# Reading a nanobody interface with glutathione gamma-glutamylcysteinyltransferase

The starting design is a 121-residue nanobody that sits against a patch of strands and helices on glutathione gamma-glutamylcysteinyltransferase from Cyanophyceae. Every structure and change in binding described here comes from computation rather than measurement.

Target sequence: MIDRYLIARQGLTLSQLAALLQTYPVTVEQYYGSDLGLAEFRQILGISLGKANQYILVNYLRSSIGQETGGHISPLAAYHAEQDQVLILDVARYKYPPIWVSVQALWQAMQTIDPVSGKSRGFLVIHNREPNPKN

Starting nanobody: QVQLVESGGGLVQAGGSLRLSCAASGYTSSTYWFGWFRQAPGKEREGVAAMRSAGDITLYADSVKGRFTISRDKGKNTVYLQMDSLKPEDTATYYCAATSGGFSKTEADHWGQGTQVTVSS

Here is the predicted structure of the unmutated complex.
Amino acid sequence: MIDRYLIARQGLTLSQLAALLQTYPVTVEQYYGSDLGLAEFRQILGISLGKANQYILVNYLRSSIGQETGGHISPLAAYHAEQDQVLILDVARYKYPPIWVSVQALWQAMQTIDPVSGKSRGFLVIHNREPNPKN
Amino acid sequence: QVQLVESGGGLVQAGGSLRLSCAASGYTSSTYWFGWFRQAPGKEREGVAAMRSAGDITLYADSVKGRFTISRDKGKNTVYLQMDSLKPEDTATYYCAATSGGFSKTEADHWGQGTQVTVSS
Repeated sequence: MIDRYLIARQGLTLSQLAALLQTYPVTVEQYYGSDLGLAEFRQILGISLGKANQYILVNYLRSSIGQETGGHISPLAAYHAEQDQVLILDVARYKYPPIWVSVQALWQAMQTIDPVSGKSRGFLVIHNREPNPKN
Repeated sequence: QVQLVESGGGLVQAGGSLRLSCAASGYTSSTYWFGWFRQAPGKEREGVAAMRSAGDITLYADSVKGRFTISRDKGKNTVYLQMDSLKPEDTATYYCAATSGGFSKTEADHWGQGTQVTVSS
């Protein structure tokens, strides 16, 4: 279901997507790529992707990771610490299968400027619901 | 409404230390980052240090890494900035900040009034 949601919302800026998601009962953290160094981005990925109730949506320029041009939004599924890679679950699956990319390449892809906003691209961390305690 | 009140600024010799405090009140479950920013006269305000409210992530500007430490006393709703090995270029007005979104170098939802730090050579 997240894939259909994101397909319908390609073309939004990072802040527009964040504002739309905030109409749901979730907490959304928005990060511009220009606001974070590579080490800080890696730290957030490693911590947030390791938590069951946190999800990451990345907004990136496809050509910066060797694909056709255009801005795109996809969820991240996993972080591989040994190889310093992250798995992109591309929502356009008929053309772009899930791929592992280096954290550096994705960070660079987020440094690109979104012409609609005039700001860099970036990512969102979404806190879907609090863990239920036993009771 | 979130309210932030800074204290602990002052005059210090280069190489010295200060600890800034920020008393935070009125924050909600949507308050997710606390941060310290600074602004020297004639310069843009810049992010110095930030932490997620859970305490699991801290971020620092390159210019202060290894010298400054952000921390939080969860029981007293107080955020601290420990500043060690101070340099004259650290002279600025320091602001406590809070946001319900993610970290930004230049923006926050709530700001304190600021406290002056002056580092003399």

Numbering is sequential along each chain, not by an antibody scheme. In the binder's first binding loop, CDR1, Y32 rests on target T27, E29 and H127, while W33 packs against and hydrogen bonds to target Y31. In CDR2, R52 forms a salt bridge with target E29 and lies near the like-charged target K51, which pairs with binder D56. Binder I57 covers target Q43, I44 and I47, and binder L59 leans on target E40, which also pairs with framework K65 and lies near framework D62. In CDR3, F103 meets target Y31 and L36, and K105 touches target D35.

Each variant is compared with the baseline, the best design so far.

## 1. L59Q

What happens when binder L59 becomes a polar glutamine?

Prediction: The mutation is predicted to be harmful. Leucine rests against target E40, whereas the variant has no reliable docked arrangement. A nonpolar side chain may suit the carbon stretch of that glutamate better. L59 stays.

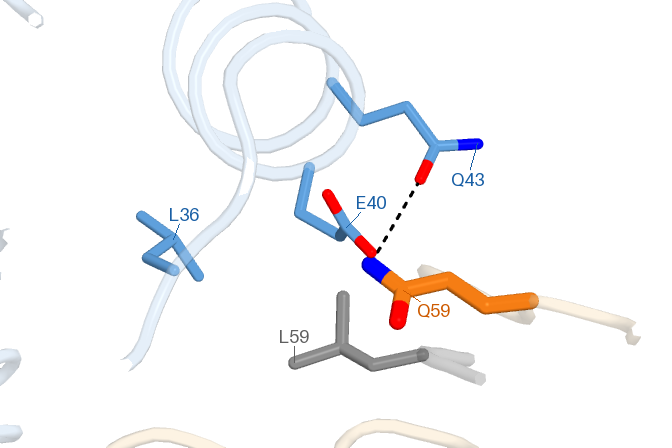
L59Q beside target L36, E40 and Q43, with the old side chain gray, the new one orange and target residues blue. In every panel, a dashed line is a polar contact in that particular model; a bond that most other predictions lack is treated as absent in the text.

## 2. K105R

Does it matter whether binder position 105 carries lysine or arginine?

Prediction: K105R is predicted to be helpful. Lysine lies against target D35, while arginine forms a salt bridge with target E40, plausibly thanks to its longer reach and broad charged tip. Binder D56 also gains packing against target I47 and K51. This variant becomes the baseline.

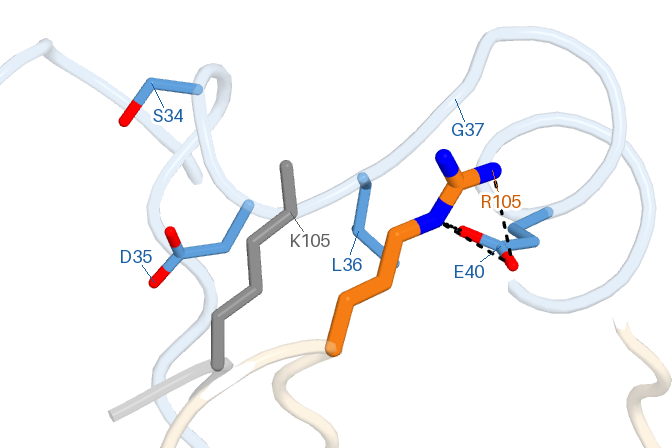
K105R with target S34, D35, L36, G37 and E40.

## 3. G101Y

How does a tyrosine fare in place of binder G101, in CDR3?

Prediction: This change is predicted to be harmless, leaving the design about level. Glycine grazes target V28, E29 and Q30, and tyrosine only brushes Q30, so the ring seems to find little to hold. Binder L59 and F103 gain some packing, without clear benefit. The baseline keeps glycine.

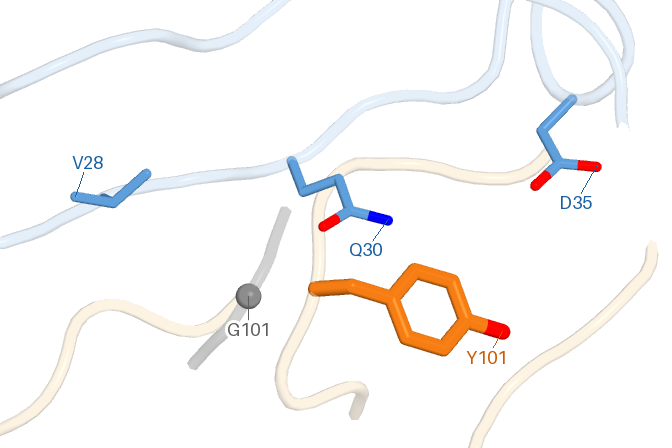
G101Y near target V28, Q30 and D35.

## 4. R105G

What if glycine replaces binder R105?

Prediction: Removing the side chain is predicted to be very harmful. Glycine cannot make the salt bridge to target E40, and the nanobody can no longer be placed with confidence. Lost charge and a floppier CDR3 could both contribute. R105 is retained.

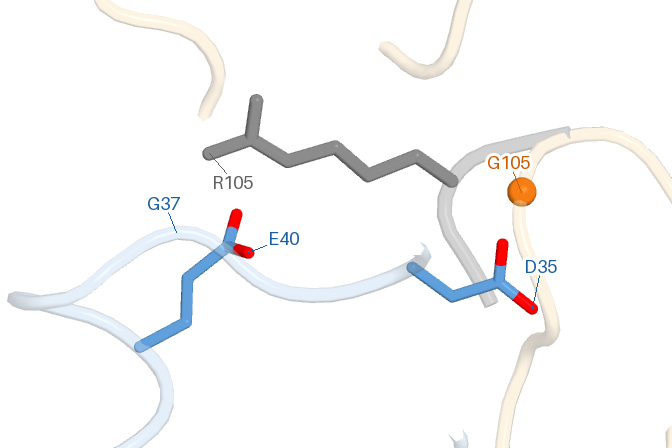
R105G laid onto the earlier design's pose, with target D35, G37 and E40.

## 5. I57V and L59F

What comes of shrinking binder I57 to valine while enlarging L59 to phenylalanine?

Prediction: The pair is predicted to be harmful. Valine keeps target Q43 and I47 but loses I44, which the new phenylalanine reaches along with L36 and E40. Binder W33 loses a hydrogen bond it makes to target E29 in the baseline. Redistributing bulk may unsettle CDR2's fit on the helix, though neither mutation can be blamed alone. Both are dropped.

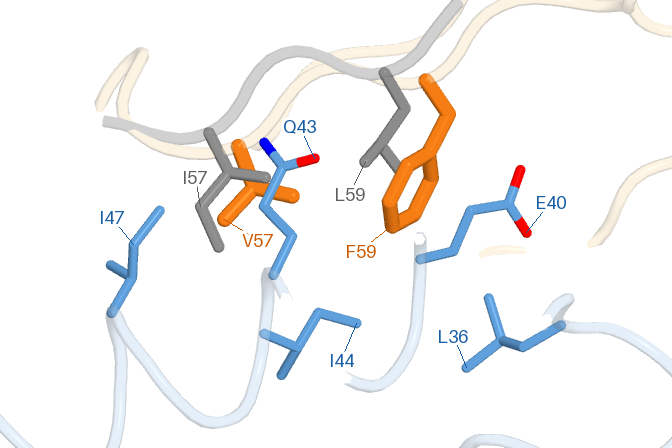
I57V and L59F against target L36, E40, Q43, I44 and I47.

## 6. R52Q

What follows when binder R52, in CDR2, becomes a neutral glutamine?

Prediction: R52Q is predicted to be severely harmful. Arginine pairs with target E29 and hydrogen bonds to target S48, and without it no dependable pose emerges. Glutamine can still hydrogen bond, which suggests that arginine's charge or reach matters here. R52 stays.

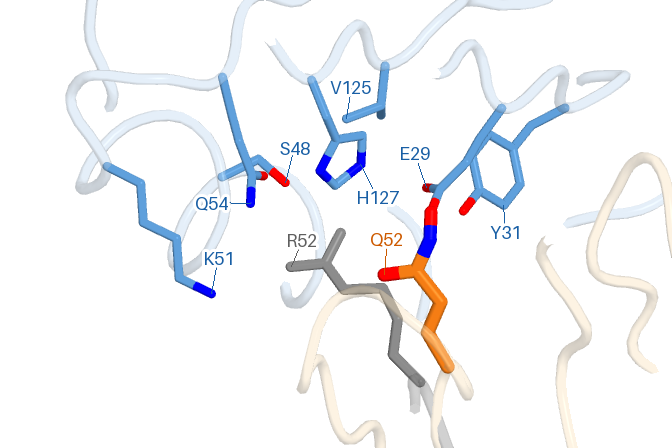
R52Q among target E29, Y31, S48, K51 and Q54.

## 7. G102V and F103V

How does CDR3 respond to valines at both G102 and F103?

Prediction: Together they are predicted to be harmful. Where glycine skims the target strand, V102 packs against Q30 and the target's own Y32. V103 keeps target Y31 and adds a main-chain hydrogen bond with Q30, but loses the ring's contact with target L36. That hydrophobic loss may outweigh the gains, or valine may strain the loop at 102. Neither is kept.

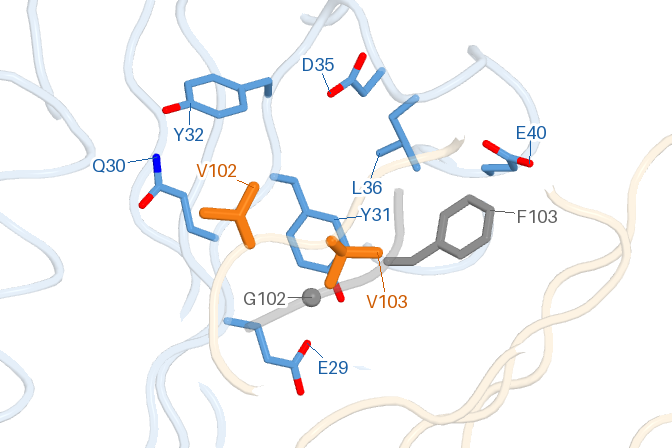
G102V and F103V with target Q30, Y31, Y32 and L36.

## 8. T106K

What does lysine do in place of binder T106, further along CDR3?

Prediction: The lysine is predicted to be helpful. Threonine has no lasting contact with the target, while K106 forms a salt bridge with target D35. Binder S104 and the backbone of R105 also engage D35, so the new charge appears to secure this stretch of loop. K106 joins the baseline.

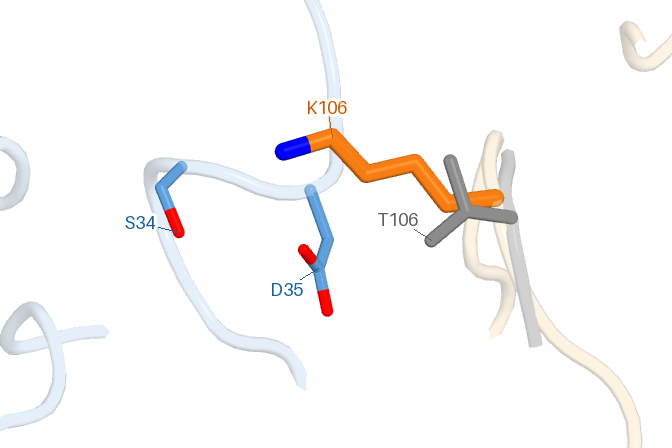
T106K beside target S34 and D35.

## 9. Y32L and T99Y

What if binder Y32 becomes leucine in CDR1 and T99 becomes tyrosine in CDR3?

Prediction: This combination is predicted to be helpful. In the current baseline binder Y32 has no persistent target contact, whereas L32 settles on target T27, E29 and H127. Position 99 holds no stable contact before or after. Leucine's fit is the visible explanation, but Y99 might shape the loop, so credit cannot be assigned. Both are carried forward.

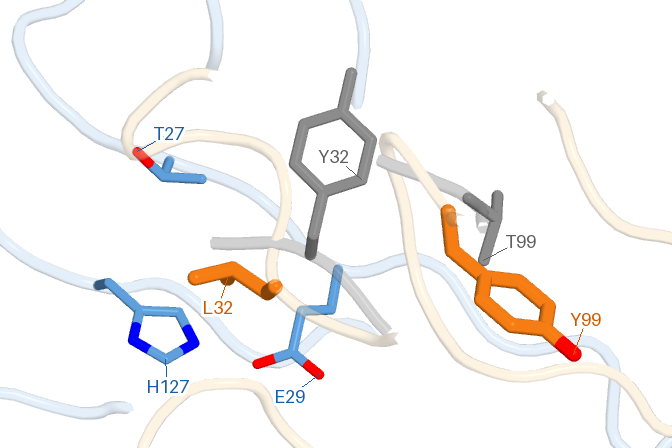
Y32L and T99Y with target T27, E29 and H127.

## 10. W33N

What is the effect of exchanging binder W33 for a small, polar asparagine?

Prediction: The exchange is predicted to be strongly harmful. Tryptophan hydrogen bonds to target E29 and Y31 and lies against I44, while asparagine keeps only the bond to E29. Binder L32 also slips off target T27 and E29, and binder F103 shifts from target L36 to Y31. The large ring probably fills space that positions its neighbors. W33 remains.

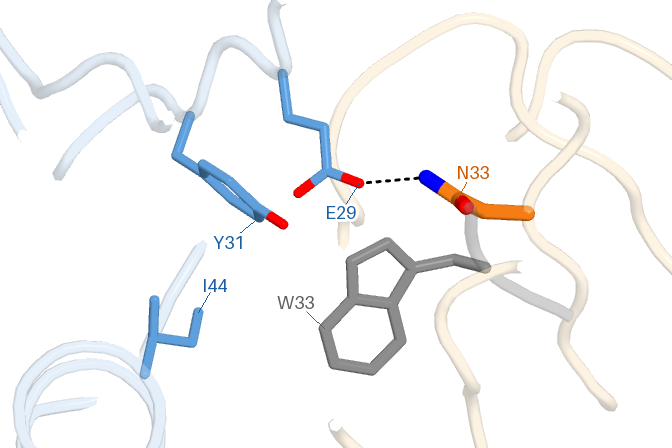
W33N with target E29, Y31 and I44.

## 11. R52W and S104G

How does the binder fare with tryptophan for R52 and glycine for S104?

Prediction: The variant's mutations are predicted to be very harmful. In the baseline, R52 pairs with target E29 and hydrogen bonds to S48 and Q54, while S104 hydrogen bonds to target D35. The variant finds no convincing placement. Losing arginine could suffice, as R52Q suggests, although S104G may add to the cost. Both are discarded.

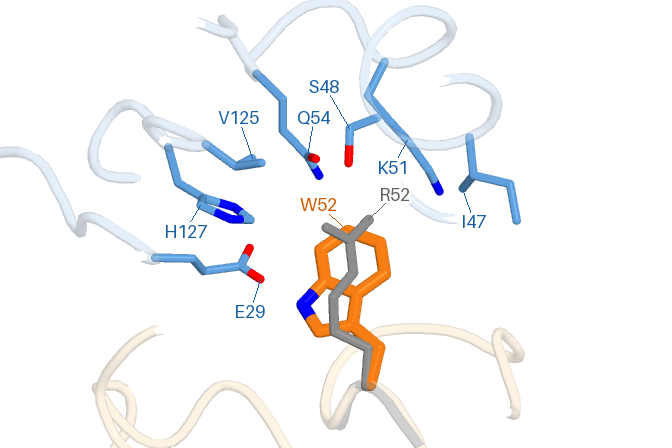
R52W laid onto the earlier design's pose, with target E29, S48, K51 and Q54.

## 12. G101K

What happens with lysine at binder G101?

Prediction: G101K is predicted to be helpful. Like glycine, lysine only grazes target V28, E29 and Q30, so its direct contacts do not explain the result. Elsewhere, binder F103 gains target E40 and binder R105 gains target L36, while binder W33 loses its bond to target E29. Since tyrosine here makes little difference, longer-range attraction to the acidic surface is a reasonable guess. K101 enters the baseline.

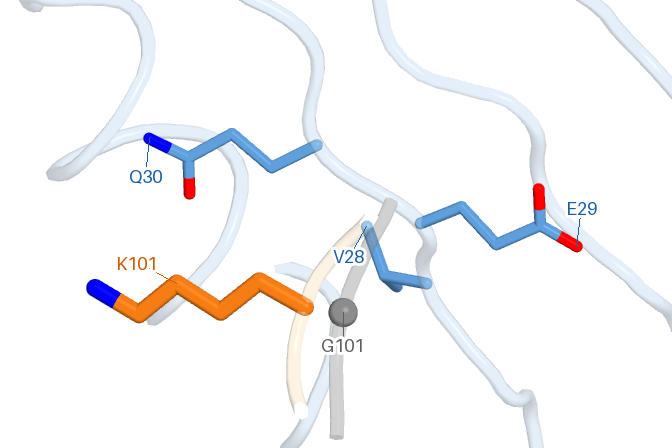
G101K near target V28, E29 and Q30.

## 13. F103D

What if aspartate takes the place of binder F103?

Prediction: Aspartate is predicted to be severely harmful. The phenyl ring rests on target L36 and E40, and the variant has no trustworthy pose. The mutation probably both uncovers the leucine and brings a negative charge toward the glutamate. F103 stays.

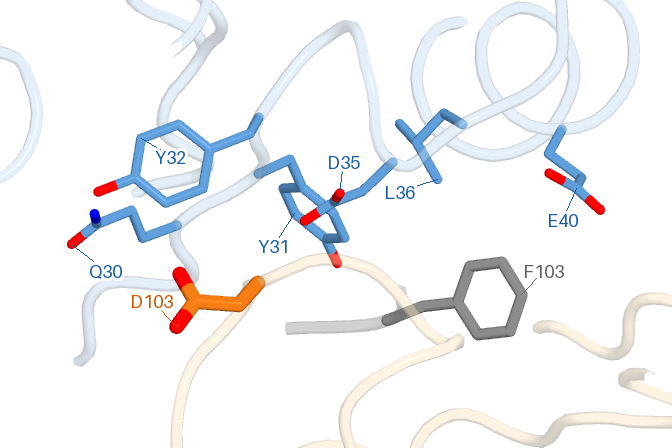
F103D laid onto the earlier design's pose, with target Y31, D35, L36 and E40.

## 14. G102T and F103S

How do threonine at binder G102 and serine at F103 compare with the baseline?

Prediction: These mutations are predicted to be highly harmful. Glycine lightly touches target Q30 and Y31, and phenylalanine covers target L36 and E40; with both replaced, the docking becomes uncertain. No charge is added, which points to the missing ring, although threonine's part is not isolated. Neither is adopted.

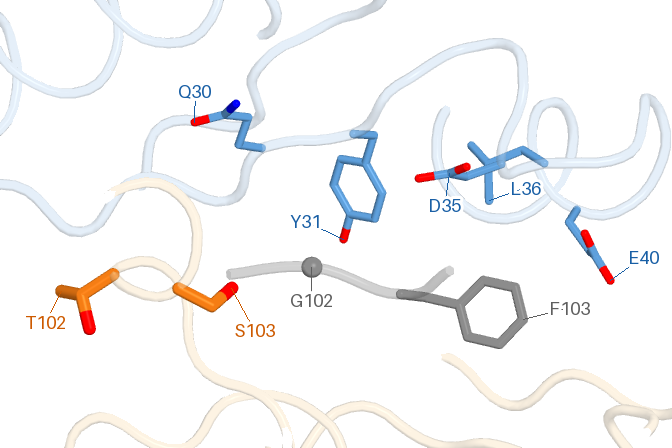
G102T and F103S laid onto the earlier design's pose, with target Q30, Y31, L36 and E40.

## 15. W33F

What does a different aromatic residue, phenylalanine, do at binder W33?

Prediction: W33F is predicted to be harmful. Phenylalanine packs against target Y31 but lacks the ring nitrogen to hydrogen bond with it, and contact with target I44 disappears. New backbone hydrogen bonds from binder Y60 and F103 evidently do not compensate. The penalty is milder than for asparagine, suggesting that aromatic bulk does part of tryptophan's job. W33 is kept.

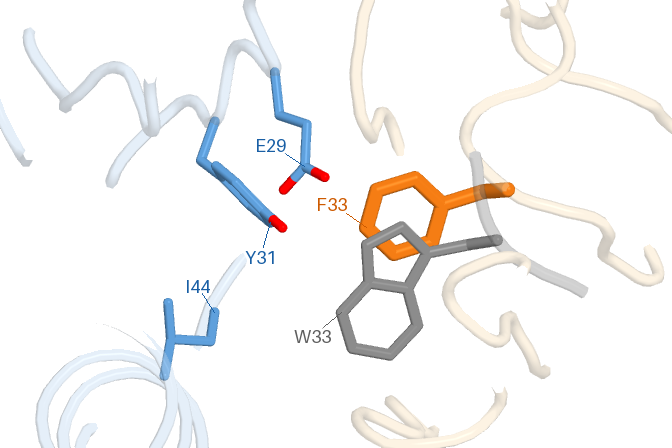
W33F with target E29, Y31 and I44.

## 16. L32Y and L59R

What results from returning binder L32 to tyrosine while changing L59 to arginine?

Prediction: The two together are predicted to be very harmful. Locally this is hard to explain: tyrosine keeps target E29 and adds T27, and arginine gives up target Q43 but forms a salt bridge with E40. Elsewhere, however, binder W33 loses target I44, binder F103 loses target E40, and binder R105 loses its backbone bond to target D35. R59 may crowd the residues already around E40, but the mutations' effects cannot be separated. The baseline stands.

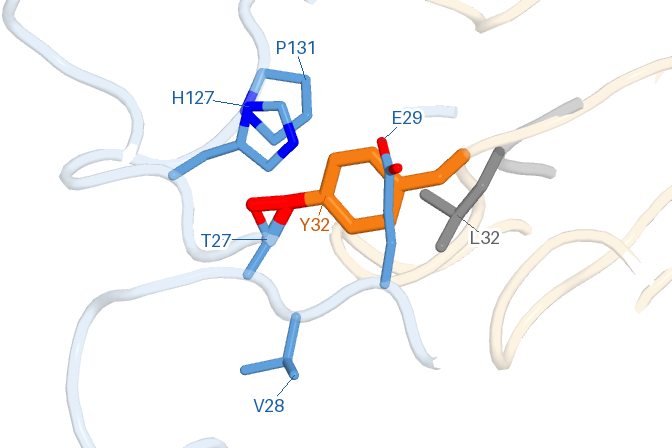
L32Y with target T27, V28, E29, H127 and P131.

## The final design and what the target wants

The best design is variant 12, carrying Y32L, T99Y, G101K, K105R and T106K. It is predicted to bind far better than the start, with a confidently modelled interface.

Final nanobody: QVQLVESGGGLVQAGGSLRLSCAASGYTSSTLWFGWFRQAPGKEREGVAAMRSAGDITLYADSVKGRFTISRDKGKNTVYLQMDSLKPEDTATYYCAAYSKGFSRKEADHWGQGTQVTVSS

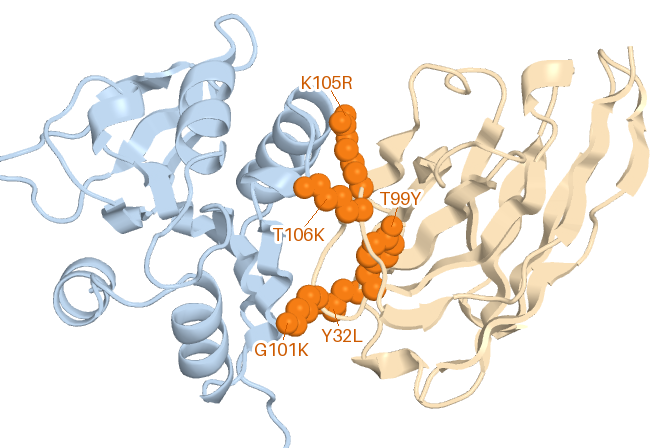
The whole final complex, with the target pale blue, the binder pale orange and side chains that differ from the start as orange spheres.

The predictions favor positive charge placed to meet the target's acidic residues: binder R52 at target E29, R105 at target E40 and K106 at target D35. Lysine at binder 101 is favored too, despite having no firm partner. Binder D56 supplies the opposite charge for target K51.

They also favor large aromatic side chains, with binder W33 on target Y31 and I44, and binder F103 on target L36 and E40. Aliphatic residues appear to suit the flanks, with binder I57 and L59 along the helix and L32 by target E29, though much of that evidence comes from paired mutations, and L32 arrives together with Y99.

The computed results argue against removing arginine at binder 52 or 105, shrinking the rings at 33 or 103, or making 59 polar. They also caution against chasing an extra salt bridge when the surrounding packing is lost in the exchange.